# Designing a minibinder against CheY

The target is the chemotaxis response regulator CheY from Propionispora.

Target sequence: MPRILIVDDSRLFRDSLKKMIEPRLSSEYAEAANGIEALEKHRSFQPDIIFTGIVMPPPDGIALLKIISEIDNKAVLVIISALGSQPAVYKECMTAGAFAVLTKPLKHEMILSVINSIQSELKIGV

Starting binder sequence: FFFFFFYRQFFRIIKEYIEELRRRRRKGGGSDERFKKLLRVFMEVAKAIEEAEMKEERKMRRKQR

A model of the two together, with the target as the first chain:
């Protein structure tokens, strides 16, 4: 059962994302409201999958991506942001180690697609 | 207050990771470039936290006079 960390300052968004994921993937969840909590939860919860926004007090979502991708080569990191449609932002995230970048507002088809891709990645790897 | 708390937690996490990387370096030395990258990111984040604190202090002074 994969372990999912959701990082976003909005509790409503975190709850909404869980509701979109739950029908597609049976999972354990942890949550973080900011980058500091996210780093703490990365160590304590050991997530397989991390969903994070970009815009938040330091460390922001791109800094999180850079830090976690250097210390953990197994976790799958997905960016979710209104900025995700900007080519420069997308490229920066992918270069920093993001598995995918989803643009807000989220649609169920986006979540289904990324979950299918993640499941393929986890089954192929270890 | 909140800035001191955030820095304390962030530096604790950094310290734990640095200790792990130093252990790996003694065994092989193949992690120097990853260590340098991570240290640069940590320094960027520390600077960003400091700048955010200074911005909040300026806001508080203008409101309080």
């Amino acid at each position: 059962m994969p372990r999912i960390l959701i990082v976003d300052d909005s509790r409503l968004f975190r709850d909404s994302l869980k509701k979109m994921i739950e029908p597609r993937l049976s999972s354990e969840y942890a949550e973080a409201a900011n980058g500091i909590e996210a780093l703490e939860k990365h160590r304590s919860f050991q997530p397989d999958i991390i969903f994070t926004g970009i815009v938040m007090p330091p460390p922001d979502g791109i800094a999180l991506l850079k830090i976690i991708s250097e210390i953990d080569n197994k976790a799958v990191l997905v960016i979710i942001s209104a900025l995700g449609s900007q080519p420069a932002v997308y490229k920066e995230c992918m270069t920093a180690g993001a598995f995918a970048v989803l643009t807000k507002p989220l649609k169920h088809e986006m979540i289904l697609s990324v979950i299918n891709s993640i499941q393929s990645e986890l089954k192929i790897g270890v | 207050f909140f800035f001191f708390f955030f820095y304390r937690q962030f530096f604790r996490i950094i310290k734990e990771y640095i200790e792990e990387l130093r252990r790996r370096r003694r065994k092989g030395g193949g992690s120097d470039e990853r260590f340098k990258k991570l240290l640069r990111v940590f320094m960027e984040v520390a600077k960003a936290i400091e700048e955010a604190e200074m911005k909040e202090e300026r806001k508080m002074r203008r409101k309080q006079r």

Every structure and outcome described here is computed, not measured.

## 1. Candidate Q9A

Problem: What does Q9A, in the binder's first helix, do to the starting design?

Solution: It is predicted to be harmless, with no real gain. Alanine removes a polar side chain, but neither version settles reliably on the target. The starting design remains the current lead.

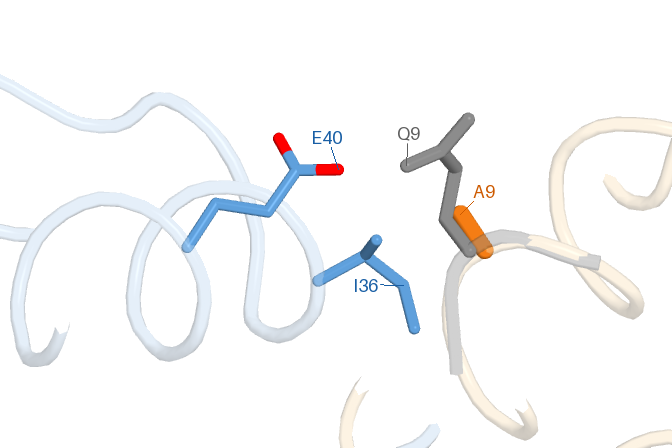
Q9A near target I36 and E40, with the old side chain gray, the new one orange and target residues blue. In every panel, a dashed line is a polar contact in that particular model; the text goes by what most predictions agree on, which may be fewer bonds.

## 2. Candidate I13G+E16D

Problem: How does the first helix take I13G+E16D?

Solution: The pair brings a predicted loss and is dropped. With no dependable pose before or after, contacts cannot explain it. Glycine and aspartate both tend to weaken helices, which may contribute.

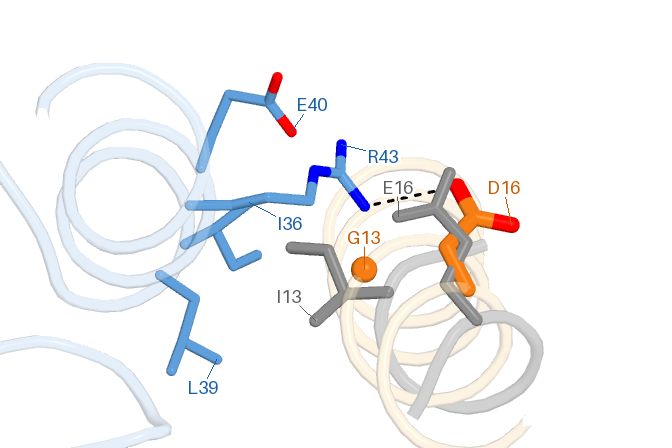
I13G+E16D near target I36, L39, E40 and R43.

## 3. Candidate E16F

Problem: What follows when E16F replaces an acid with an aromatic ring?

Solution: Computed binding stays about level, and the change is not kept. The binder's placement is still uncertain, so this says little about what position 16 needs.

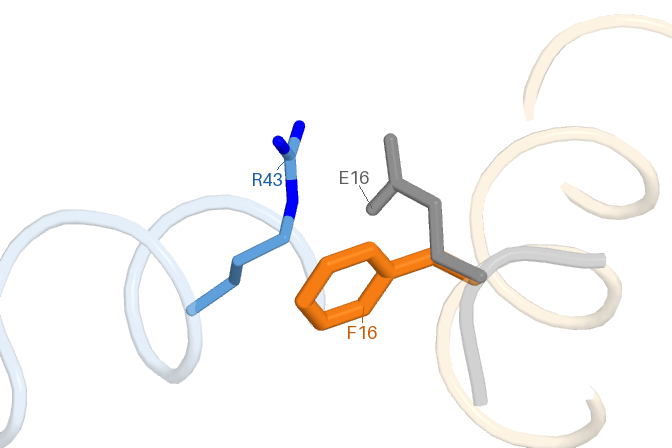
E16F near target R43.

## 4. Candidate L38Q+A52D

Problem: What is the effect of L38Q+A52D in the second helix?

Solution: It is computed to be unfavorable and is discarded. Two nonpolar side chains become polar, possibly removing useful hydrophobic surface, but neither design has a trustworthy pose in which to check.

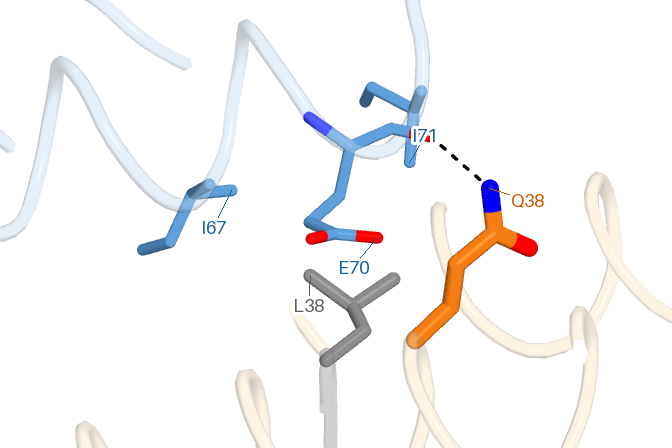
L38Q near target I67, E70 and I71.

## 5. Candidate Y17I+K37R

Problem: How does Y17I+K37R, one change in each helix, fare?

Solution: The modelled interface improves, making this the current lead. A credible pose appears, with binder I17 against target I71, while binder R37 packs against target E70 and forms a salt bridge with it. Hydrophobic contact and charge pairing may both help anchor the binder, though their shares cannot be separated.

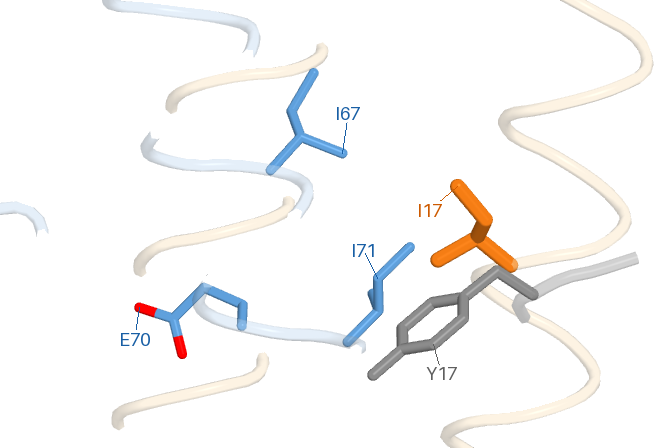
Y17I near target I67, E70 and I71.

## 6. Candidate Y7F+R24W

Problem: What does Y7F+R24W do in the first helix?

Solution: Computed binding goes down, so the current lead stands. Binder position 7 makes no lasting target contact with either ring. Binder R24 only grazes target I71, and tryptophan keeps no stable contact. Such small differences do not explain the loss.

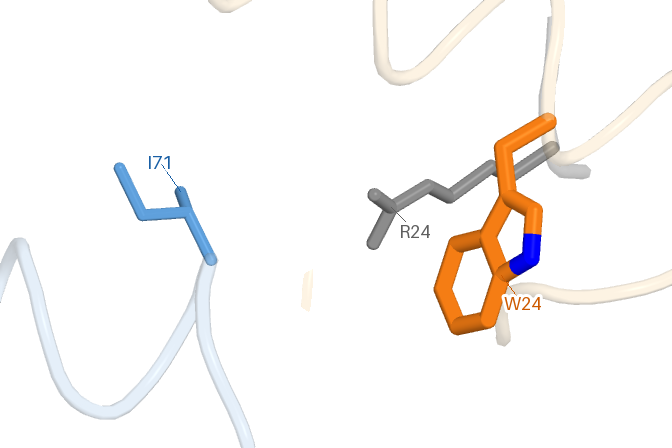
R24W near target I71.

## 7. Candidate V41Y+I49T

Problem: How does the second helix respond to V41Y+I49T?

Solution: The pair is predicted to be harmful and is set aside. In the current lead, binder V41 rests on target A63, K66 and I67, and binder I49 on target P58. Afterward, the pose is unreliable. Tyrosine may crowd the first site, or threonine may be too polar for the second.

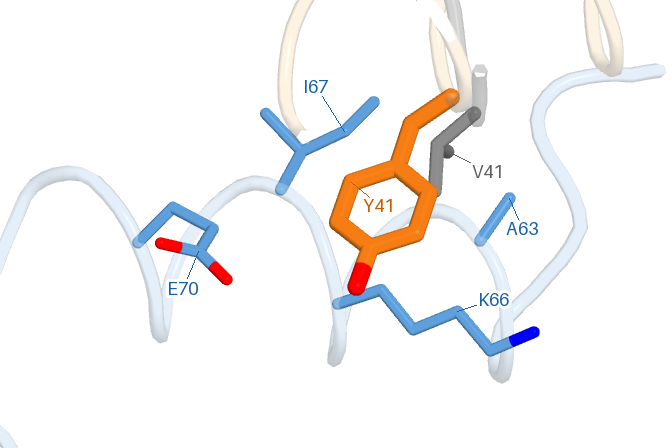
V41Y near target A63, K66, I67 and E70.

## 8. Candidate I17T+L38G

Problem: What comes of I17T+L38G, which alters both helices?

Solution: The result is a large predicted loss, and neither change is kept. Binder I17 and L38 both touch target I71, with L38 also reaching target I67 and E70. Threonine and glycine offer much less hydrophobic surface, which plausibly explains why the defined pose disappears.

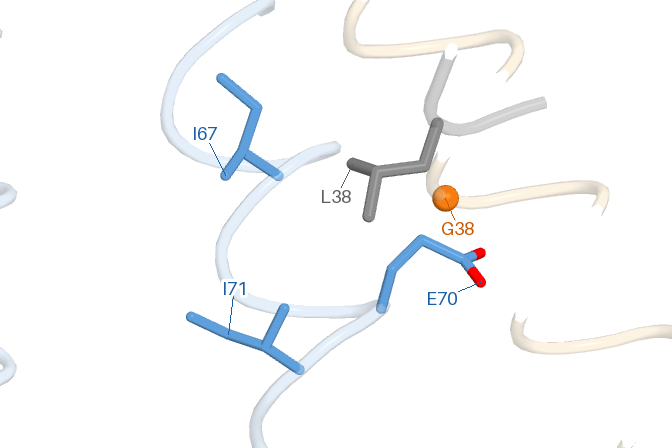
L38G near target I67, E70 and I71.

## 9. Candidate F10M+A48H

Problem: What happens with F10M in the first helix and A48H in the second?

Solution: The modelled interface deteriorates sharply, leaving the current lead in place. Binder F10 covers target I36, L39 and P59, while binder A48 sits against target P58. The candidate has no reliable placement. Methionine may fill the ring's space poorly, or histidine may not fit where alanine does.

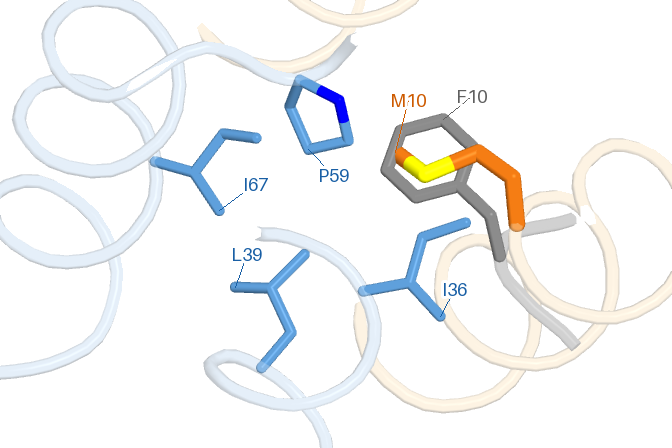
F10M near target I36, L39, P59 and I67.

## 10. Candidate R37M

Problem: What does R37M, which removes a charge from the second helix, do?

Solution: It is computed to be unfavorable and is not adopted. Methionine still lies against target E70 but cannot form arginine's salt bridge, and binder R34 also loses its packing there. Positive charge, beyond mere contact, appears to matter.

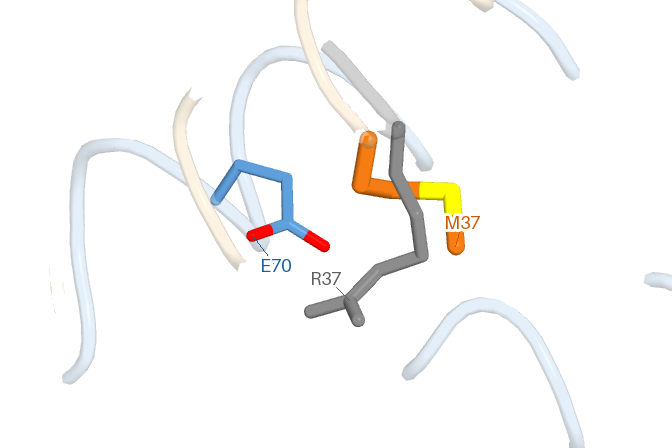
R37M near target E70.

## 11. Candidate I14M+L21Q

Problem: How does I14M+L21Q affect the first helix's fit?

Solution: It gives a predicted gain and becomes the current lead. Neither old side chain holds a persistent target contact, whereas binder M14 reaches target I67 and binder Q21 meets target I71. Longer, flexible side chains may span the gap better.

Elsewhere, binder R34 gains a hydrogen bond to the backbone of target S69, and binder A52 picks up target P58. Binder F42 leaves target I67 and binder V45 leaves target P58, suggesting that the interface shifts.

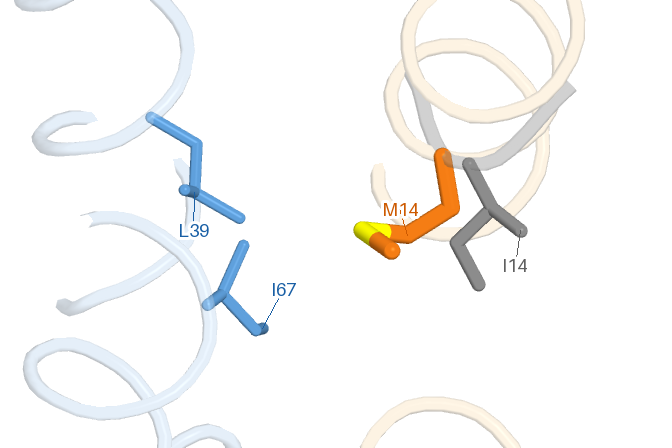
I14M near target L39 and I67.

## 12. Candidate L38Y

Problem: What does L38Y alone do in the second helix?

Solution: Computed binding goes down steeply, and leucine stays. Binder L38 nestles against target I67, E70 and I71, but with tyrosine no convincing pose remains. The larger, rigid ring probably does not fit. Earlier candidates carrying glutamine or glycine here also bring predicted losses, although each includes a second change.

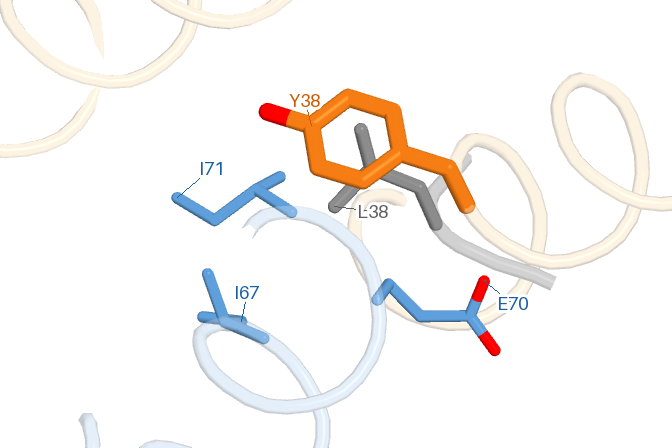
L38Y near target I67, E70 and I71.

## 13. Candidate I17E

Problem: How does I17E, adding an acid to the first helix, turn out?

Solution: It is predicted to be harmful and is left behind. Glutamate keeps the contact with target I71 and even adds a salt bridge to target R43. Placing a charge against hydrophobic I71 may cost more than the bridge returns.

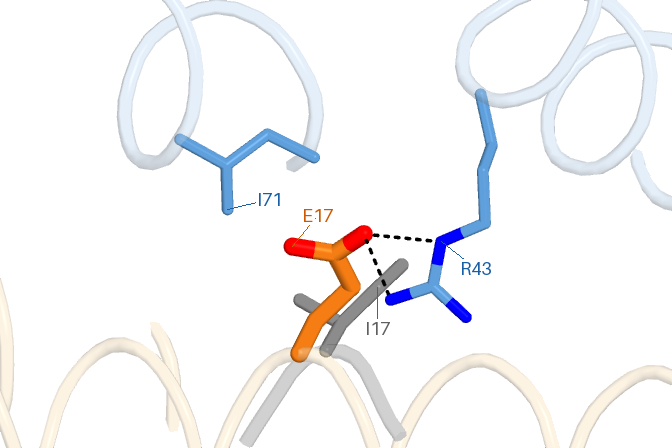
I17E near target R43 and I71.

## 14. Candidate F6R

Problem: What is the effect of F6R, near the start of the first helix?

Solution: The change is predicted to be helpful and joins the current lead. Arginine preserves phenylalanine's packing on target I36 and adds a hydrogen bond to the backbone of target P58. Its long stem and polar tip seem suited to both roles. Binder F10 also gains target I67, and binder I13 gains target R43.

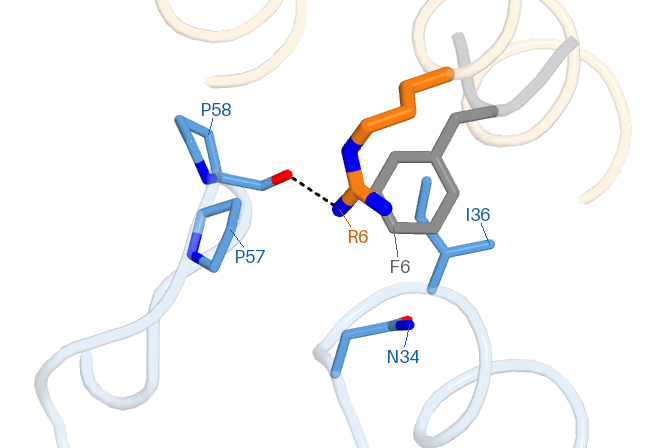
F6R near target N34, I36, P57 and P58.

## 15. Candidate V45T+I49V+E50L

Problem: How does the second helix take V45T+I49V+E50L?

Solution: Computed binding goes up, and all three changes enter the current lead. Binder position 45 still touches target P59, position 49 still touches target P58, and position 50 has no consistent target contact either way. These unchanged partners neither explain the gain nor single out one change.

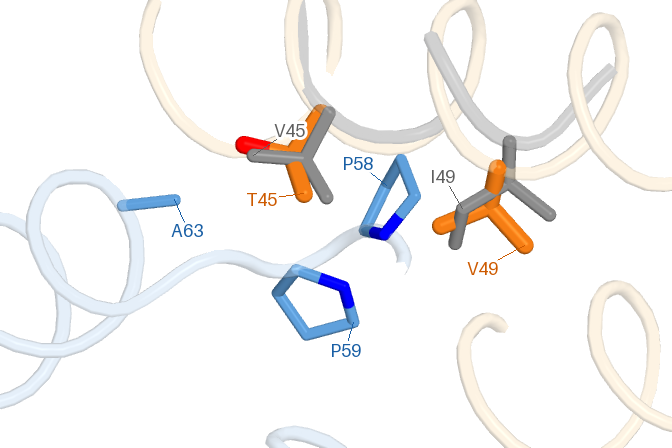
V45T+I49V near target P58, P59 and A63.

## 16. Candidate R6K+Q9R

Problem: What does R6K+Q9R do early in the first helix?

Solution: The modelled interface is about as good as before, and the current lead stands. Binder R6 now only skims target I36, as does lysine. Binder R9 turns glutamine's faint contacts with target I36 and E40 into packing and forms a salt bridge with E40. However, binder R12 loses its own bridge to E40 and binder F10 loses target I67, so the effects may cancel.

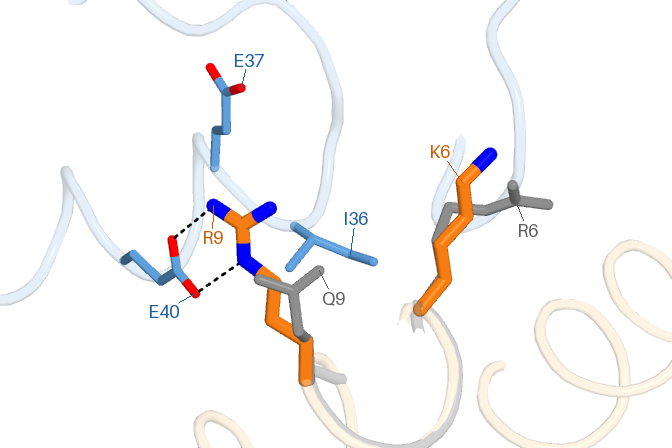
R6K+Q9R near target I36, E37 and E40.

## 17. Candidate I13L+E16M+Q21N

Problem: What follows from I13L+E16M+Q21N along the first helix?

Solution: The modelled interface deteriorates, and none of the changes is kept. Binder L13 retains target L39 and E40 but loses R43. Binder M16 merely packs against target R43, where glutamate forms a salt bridge. The shorter binder N21 just brushes target E70 and I71, whereas glutamine rests on I71. Binder R12 also loses its bridge to target E40. Any of these losses could contribute.

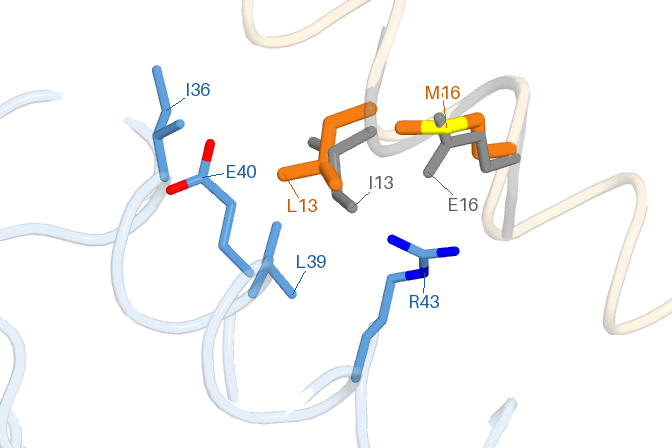
I13L+E16M near target I36, L39, E40 and R43.

## 18. Candidate R24K

Problem: What does R24K, exchanging basic residues in the first helix, do?

Solution: It is predicted to be harmless but no better, so arginine stays. Only a marginal contact with target I71 disappears, suggesting that this contact matters little.

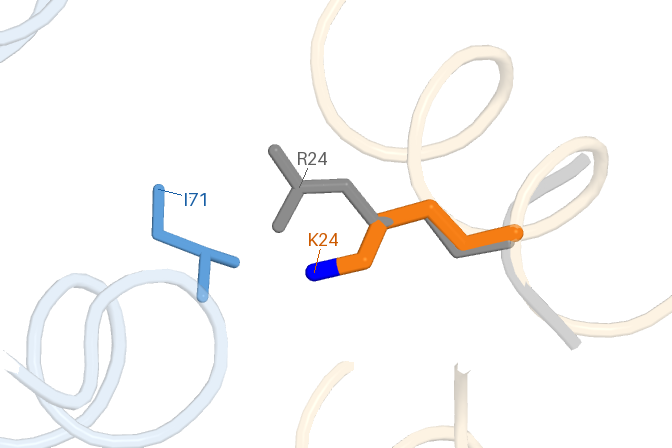
R24K near target I71.

## What the predictions favor against CheY

The best design is candidate 15, carrying F6R+I14M+Y17I+L21Q+K37R+V45T+I49V+E50L. Its computed binding is far better than the starting design's, and its interface is predicted with confidence.

Final binder sequence: FFFFFRYRQFFRIMKEIIEEQRRRRRKGGGSDERFKRLLRVFMETAKAVLEAEMKEERKMRRKQR

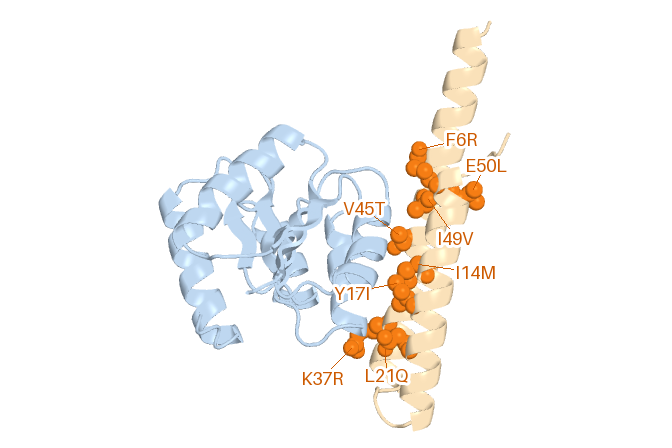
The final complex, with the target pale blue, the binder pale orange and side chains that differ from the start as orange spheres.

The predictions favor a closely fitted hydrophobic center. Aromatic binder F10 covers target I36, L39, P59 and I67, with binder I13 alongside on L39. Binder M14, I17, L38 and V41 supply aliphatic side chains around target I67 and I71, and binder Q21 extends the contact with I71. Compact binder T45, A48, V49 and A52 line the target's P58 and P59 loop.

Around that center, they favor complementary charges: binder R34 and R37 for target E70, binder R12 for target E40, and binder E16 and E20 for target R43. Arginine at binder position 6 is also favored, though its contacts fade in the final model.

The clearest changes to avoid are tyrosine at binder position 38, glutamate at 17 and removal of the charge at 37. Combined changes also counsel caution over bulk at 41 or 48, replacing the ring at 10, and stripping hydrophobic surface from 17 or 38. An added salt bridge brings no predicted gain here when it sacrifices a hydrophobic side chain or displaces another bridge.